# Design review: a minibinder for Psb27

The target was the photosystem II Psb27 protein from *Fistulifera solaris*.

Target sequence: MVKRTILLLAALTASTSAFTPLQTDTARRNFLQNTATAGAALVLLPTAPAWAELEVPPQSTEYTFPTDWGLTFKYEEDAAKVRKHMLIATALAKGAPDMEDFGKNLKKEMVDFVSYYRRFPKVAGKPSFSTLYTSINVVAGHYTSYGYKYPLPEKRRKRLYQEYAEIEKSLKRGR

Starting binder: GVSDLTEDEKDLFKDVMAGERFFLMVEYDKDGSGRLSPEQQRAFEREFADRMREAVERIARRRQ

Predicted structure:
């Protein structure tokens, strides 16, 4: 039985490994019960299958405070940047250093991003924008309701991580 | 409408609309006072209703 706060790096598609020691299928199966990964400064989530619930990465008080705030006015770059900063926000535990300043910076960046890009039909019609806009509303709503020092609850974090994976996938496809 | 959403979708809708209210307030409250004129309040309410309809559609489109 594995009962650890384990950050799973597992990206499982529709396939699930059966335990089969005869044939090596190790590329698709990690020893998940024995792999313990502390949350890195940036948490990357795989795309989750609809029937399998992703394990929510553990929160951490350790992170690198970003220095790349603000828009470059290139959509794919700005969307990826906002997503990256929101990933950090989603991983923060209570008591993380400078969490309030981080939250204020992220909120401003999200406001600037939405205000600038939503008015362009070619951007507003993109799946990446639709998904990111939904995520932004959730995080901004959380900050408005609870302030910057209160971490996102697990149910919201679970959904947000799924959306961040979708956004990354869409951006790689130019969508 | 909202009644057509699943329970998980309704929870998401509530979260989304909290964000939409914030963004609308940023857009309308240019002087930072937190107060809108009666004309602004009516415009805010009309746009908020539009965003609710759009959010329902956006959330529903995410279905598998």

All structures and binding outcomes here are computed predictions, with no experimental measurements behind them.

## Helix 1 and its hold on the target

The first variant combined E20D, F22L and Q64F. On binder helix 1, E20 had hydrogen-bonded to target Y133 and N137, and F22 had rested against target K107, V111 and A140. The terminal Q64 had no lasting contact. With these mutations, the binder was predicted to bind far more loosely than its parent sequence, the best design up to that point. No reliable pose emerged. Shortening two interface side chains may have cost both polar reach and nonpolar contact, though their shares could not be separated.

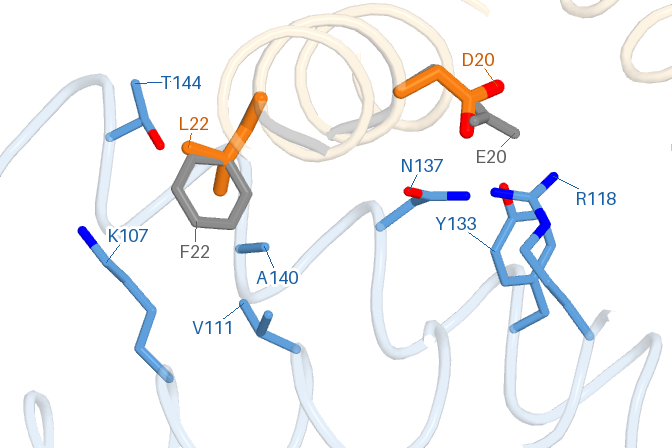
E20D and F22L, laid onto the earlier pose near target Y133, N137 and V111, with old side chains gray, new ones orange and target residues blue. In every panel, a dashed line is a polar contact in that particular model; a bond that most other predictions lack is treated as absent in the text.

Next came A18R and R61A. Binder A18 had grazed target G141, while R61 on helix 2 had no steady partner. For this variant, binding was expected to increase, and it became the parent sequence. R18 packed against G141 despite lying near the like-charged target R156, and A61 stayed out of contact. The longer side chain plausibly covered surface that alanine could not, but neither mutation was tried alone.

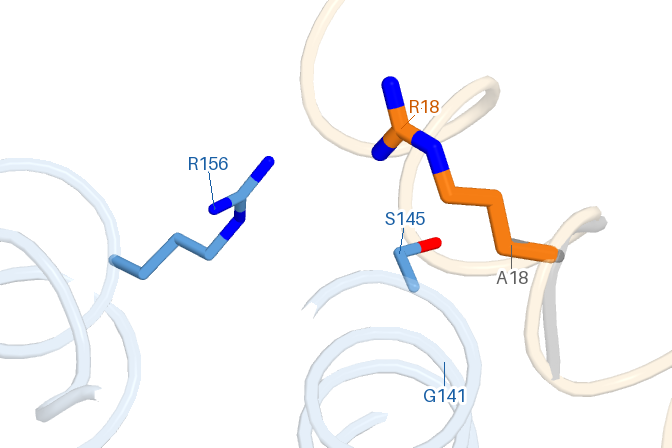
A18R beside target G141, S145 and R156.

D8Y, L12I and D15Y were tried together on helix 1. D8 had brushed target K155 and R159, L12 had packed on target T134 and R159, and D15 had lain against target V138 and R156 while forming salt bridges with R156 and R159. Once these were introduced, the design became a much weaker predicted binder. It could not be placed with confidence. Replacing acids with bulky, neutral rings probably suited this positively charged patch poorly.

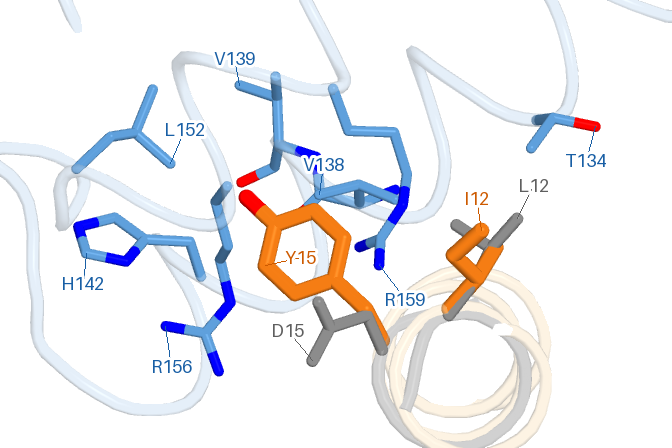
D15Y and L12I, laid onto the earlier pose near target T134, V138, R156 and R159.

Another variant carried D15Q, F22Q and V26A. Binder D15 had paired with the target arginines, F22 had covered target K107, V111 and A140, and V26 had just reached V111. This sequence was predicted to bind far more loosely. In a shifted pose, Q15 touched R156 without a salt bridge, Q22 kept K107 and hydrogen-bonded to target T144, and A26 had no stable contact. Binder F23 also came away from target V114 and N137. One new hydrogen bond seemed a poor exchange for the lost charge pairing and nonpolar packing.

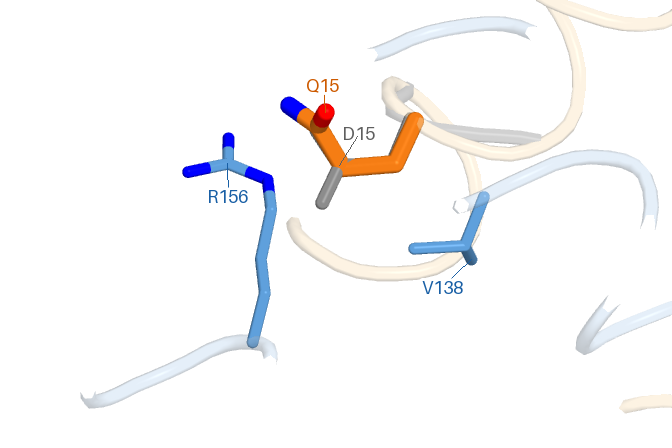
D15Q near target V138 and R156, with the old binder laid onto the new pose.

G19E was tested alone, at a helix 1 glycine that had lightly touched target N137 and G141. With it, the binder was predicted to hold the target far more loosely. No dependable pose was found. The helices probably approach too closely here to admit a long, charged side chain.

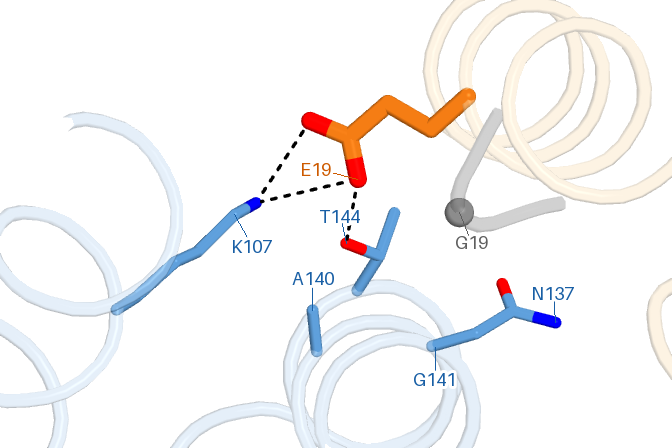
G19E near target N137, A140 and G141.

R18Y and F22Y placed tyrosines where binder R18 had packed on target G141 and F22 on target K107, V111 and A140. Binding was expected to fall sharply relative to the parent sequence. Y18 only skimmed G141, and Y22 met K107 and T144 instead of V111 and A140. Binder E54 gained a salt bridge with target R118, but F23 lost its packing on target N137 and E20 its backbone hydrogen bond there. The added hydroxyl at position 22 may have drawn the ring off its nonpolar seat, although R18Y could also have contributed.

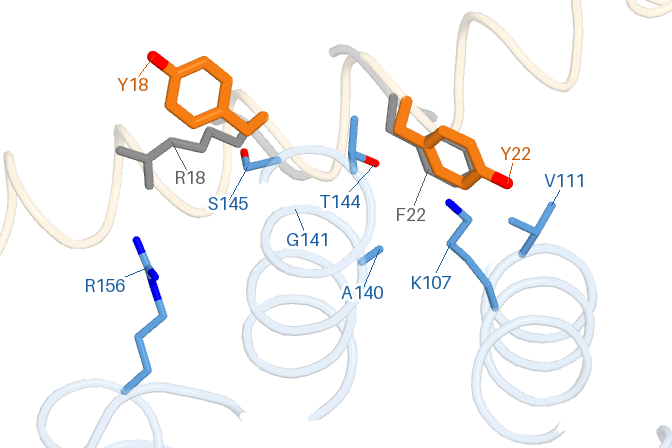
R18Y and F22Y near target K107, V111, A140, G141 and T144.

V16A, V26T and R58I spanned both binder helices. V16 had packed on target N137, V26 had grazed target V111, and R58 had lain along target S130 and Y133. Once they were introduced, the design became a far weaker predicted binder. The pose moved: A16 and A55 met Y133, T26 had no steady contact, and I58 retained both partners while adding a backbone hydrogen bond to S130. Binder E20 and E54 paired with target R118, but D11, D15 and R18 lost contacts with target K155, R156 and G141, respectively. The binder appeared to gain on one side of the site at greater cost to the other.

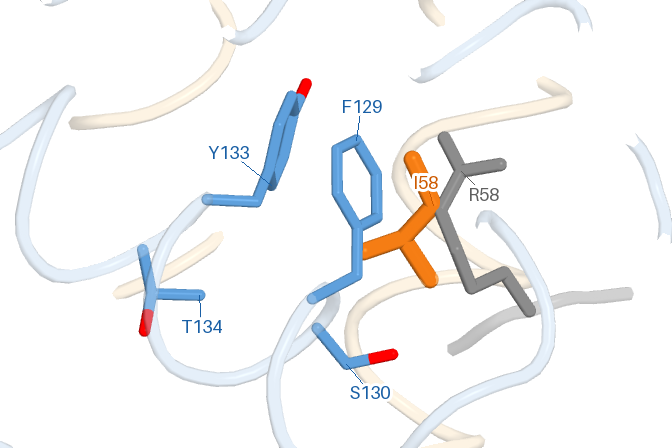
R58I beside target S130, Y133 and T134.

## Both helices, from target R159 to R118

L12H came with R35T and A60K. Binder L12 had packed on target T134 and R159, whereas R35 in the loop and A60 on helix 2 had no regular contacts. The sequence containing these mutations was predicted to bind more tightly and became the parent sequence. H12 both packed on R159 and hydrogen-bonded to it, while T35 and K60 remained uninvolved. Binder R62 gained a salt bridge with target E166, and D15 lost its bridge with R159. Histidine may suit this partly polar surface by combining a flat ring with hydrogen bonding, though its effect was not isolated.

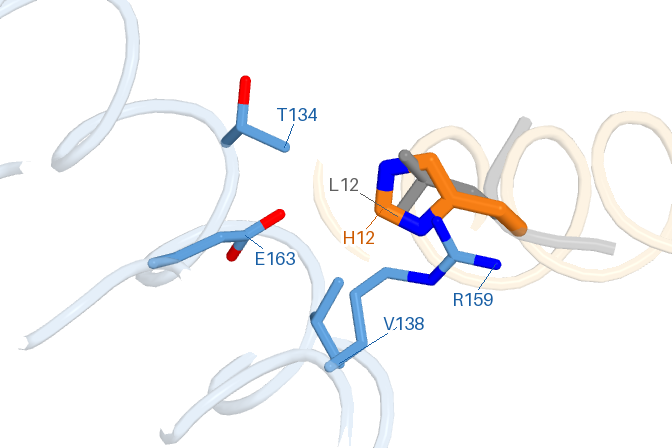
L12H among target T134, V138, R159 and E163.

F22I changed only the binder ring that had covered target K107, V111 and A140. With this mutation, the binder was predicted to bind much more loosely. The pose shifted, leaving I22 on A140 and T144. Binder R18 gained a hydrogen bond to target S145, but F23 lost target M110. Hydrophobicity alone appeared insufficient: the short, branched isoleucine did not span the surface that phenylalanine had.

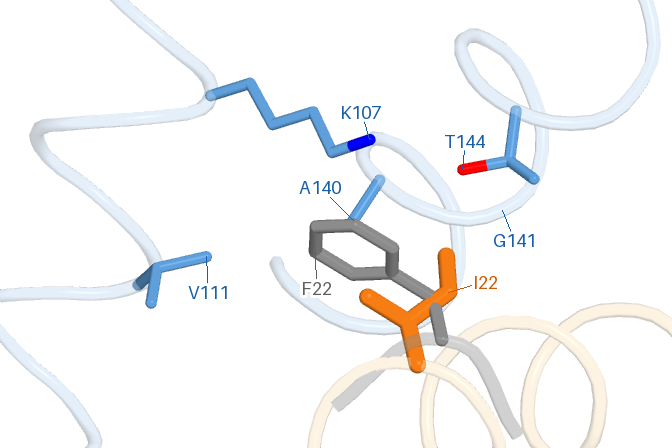
F22I near target K107, V111, A140 and T144.

R51K altered a helix 2 arginine that sat close to the like-charged target R118. For this variant, binding was expected to decrease. The pose shifted, and K51 remained near R118. Lysine left the potential repulsion in place, but the contacts did not explain why it fared worse than arginine.

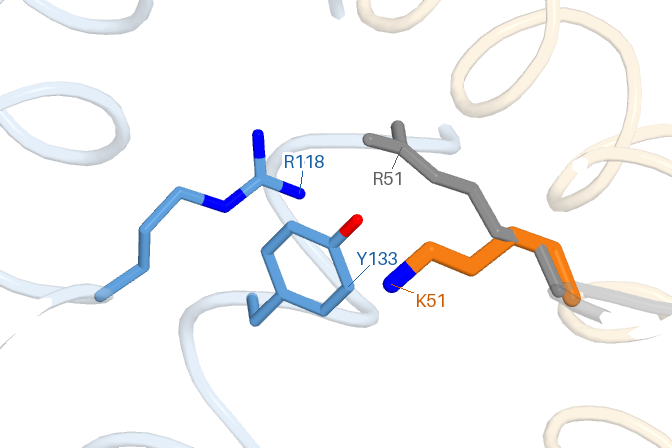
R51K near target R118 and Y133.

R62M, near the end of binder helix 2, replaced an arginine that had formed a salt bridge with target E166. Once it was introduced, the design became a tighter predicted binder and the new parent sequence. M62 packed on target T134 and E163, and binder H12 switched its hydrogen bond from target R159 to E163. Methionine's flexible, uncharged chain probably offered packing worth more than the peripheral salt bridge, while removing positive charge from the neighbourhood of R159.

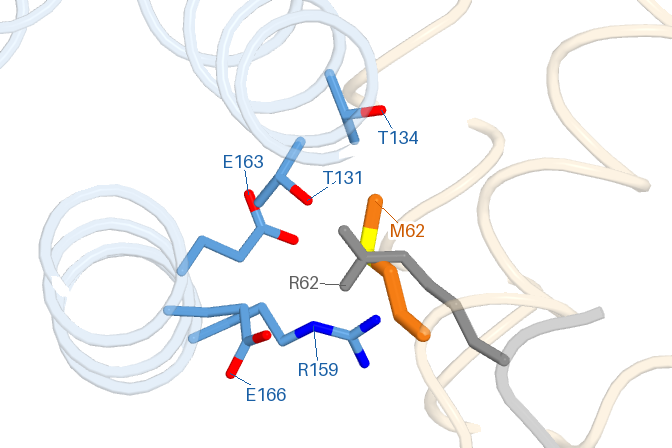
R62M among target T131, T134, R159, E163 and E166.

## Polar contacts of helix 1 and the tip of helix 2

E20H replaced the binder glutamate that had packed against and hydrogen-bonded to target Y133 and N137. The resulting sequence was predicted to bind far more loosely. In a shifted pose, H20 kept the packing and the backbone hydrogen bond to N137 but lost both side-chain hydrogen bonds. This suggested that the carboxylate's reach and bonding geometry mattered more than simply filling the space.

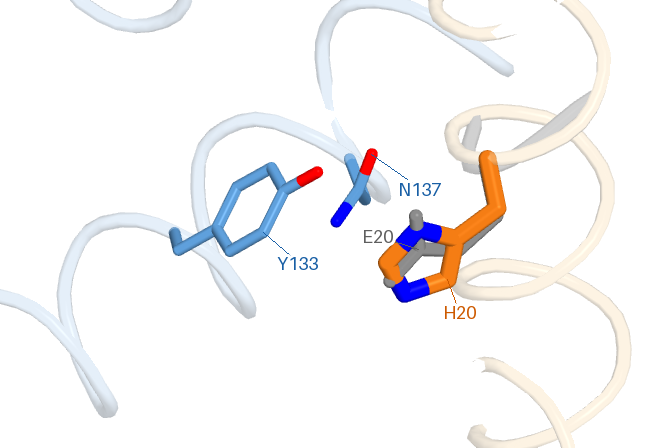
E20H near target Y133 and N137, with the old binder laid onto the new pose.

D15S, F22Q and E27D followed. Binder D15 had packed on target V138 and bridged to target R156, F22 had covered target K107, V111 and A140, and E27 had bridged to target R118. With these mutations, the binder was predicted to bind much more loosely. S15 kept V138 and hydrogen-bonded to R156, Q22 touched only target T144, and D27 lost its partner. Binder D11 picked up R156 and packed on target K155, and M62 reached target T131, but V16 and E20 loosened their hold on target N137. Lost charge pairing and the missing ring were both plausible causes.

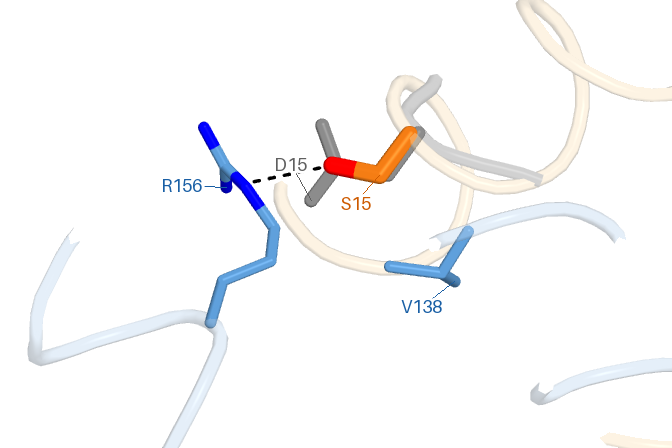
D15S beside target V138 and R156.

E9L changed an early helix 1 residue that had only brushed target R159. Binding was expected to decrease relative to the parent sequence. L9 made the same marginal contact, so the contacts offered little explanation. An acid may help near this basic patch even without a steady salt bridge.

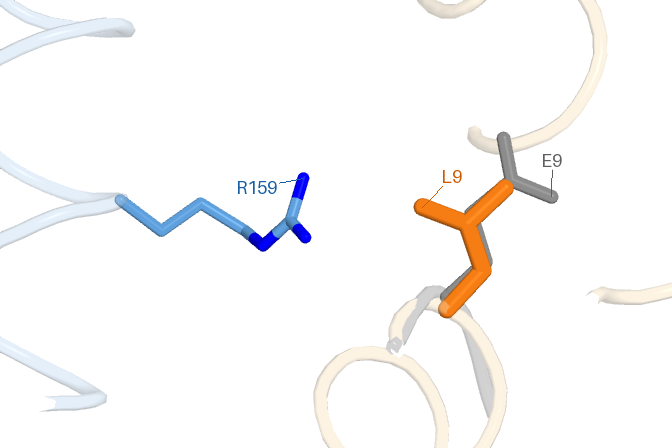
E9L near target R159.

D11R reversed the charge of a binder residue that had formed a salt bridge with target K155. Once it was introduced, the design became a far weaker predicted binder. No trustworthy pose remained. Turning attraction into repulsion was the likely cause, which supported the need for negative charge along this stretch of helix 1.

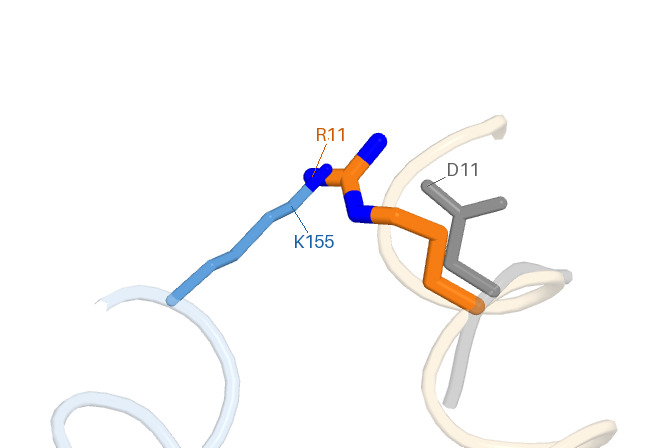
D11R, laid onto the earlier pose near target K155.

E9D was paired with E27N. Binder E9 had grazed target R159, and E27 had bridged to target R118. This sequence was predicted to bind about as tightly as the parent sequence, which was retained. D9 formed a salt bridge with R159, while N27 had no lasting contact. Binder G19 gained a backbone-to-backbone hydrogen bond with target N137, and M62 touched target T131. The gained and lost bridges may have offset each other, or neither may have mattered much.

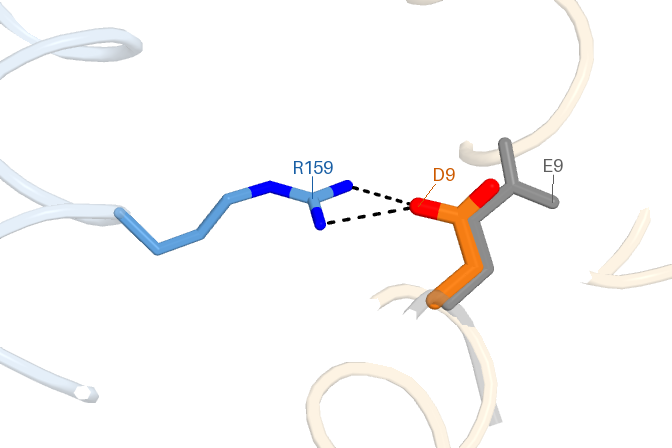
E9D beside target R159.

H12S, G19R and E20R came together. Binder H12 had packed on target T134 and R159 and hydrogen-bonded to target E163, G19 had skimmed target N137 and G141, and E20 had bonded to target Y133 and N137. With these mutations, the binder was predicted to bind far more loosely. It adopted a different pose, in which none of the new residues held a steady contact. Crowding at position 19 and loss of the E20 carboxylate would fit the earlier single mutations, and serine may have been too short to replace H12.

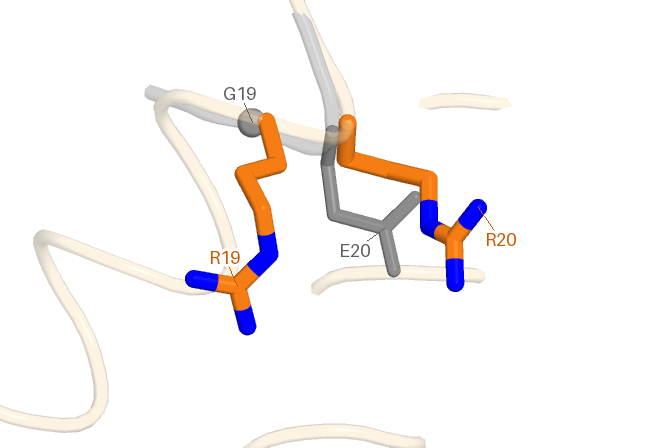
E20R and G19R, with the old binder laid onto the new pose and no target residue near enough to draw.

H12L and M62R restored two starting residues. Binder H12 had packed on target T134 and R159 and bonded to target E163, while M62 had rested on T134 and E163. For this variant, binding was expected to decrease. L12 kept the packing without the hydrogen bond, and binder D15 regained its bridge with R159. R62 formed a salt bridge with E163 but left T134 and sat near the like-charged R159. This agreed with the earlier preference for methionine, without settling histidine's separate contribution.

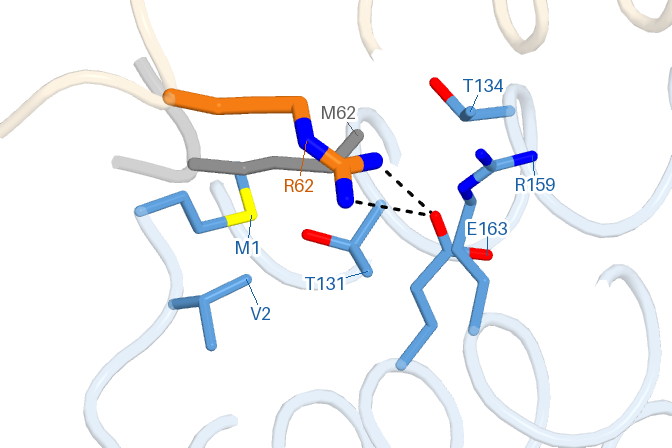
M62R near target T134, R159 and E163.

## The resulting design and the target's preferences

The best design was the R62M variant, carrying L12H, A18R, R35T, A60K, R61A and R62M. It had a confidently modelled interface and was predicted to bind far more tightly than the starting binder.

Final sequence: GVSDLTEDEKDHFKDVMRGERFFLMVEYDKDGSGTLSPEQQRAFEREFADRMREAVERIKAMRQ

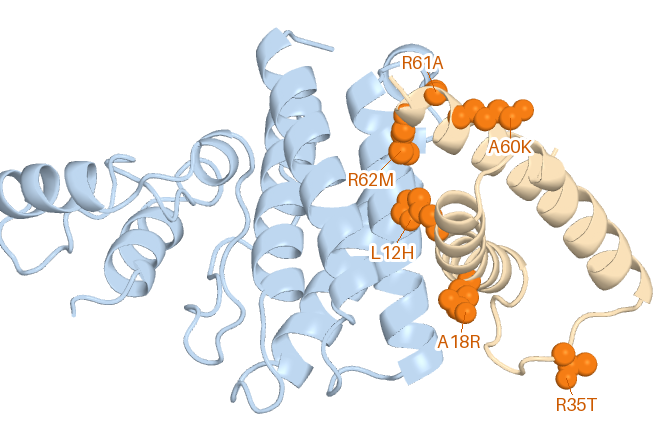
The whole final complex, with the target pale blue, the binder pale orange and side chains that differ from the start as orange spheres.

The predictions favored an interface carried mainly by binder helix 1. Its acidic stretch, D8, D11 and D15, faced target K155 and R156, and an acid was also preferred to leucine at position 9. In the middle, they favored glycine at position 19 and glutamate at position 20, reaching target Y133 and N137. Phenylalanine was preferred at position 22, over target K107, V111 and A140. Its neighbor F23 packed on target V111, V114, I136, N137 and A140, but was never varied.

Around this core, the predictions favored methionine over arginine at binder position 62, against target T134 and E163, and arginine over lysine at position 51. Binder H12 and R18 were supported only as parts of combined mutations, and the E27 bridge to target R118 appeared dispensable when accompanied by E9D.

The predictions argued against removing or reversing the acids facing the target's basic patch, crowding position 19, or replacing E20 or F22, even with chemically similar residues. They also favored preserving the pose, since new contacts gained in a shifted one never made up for what was lost.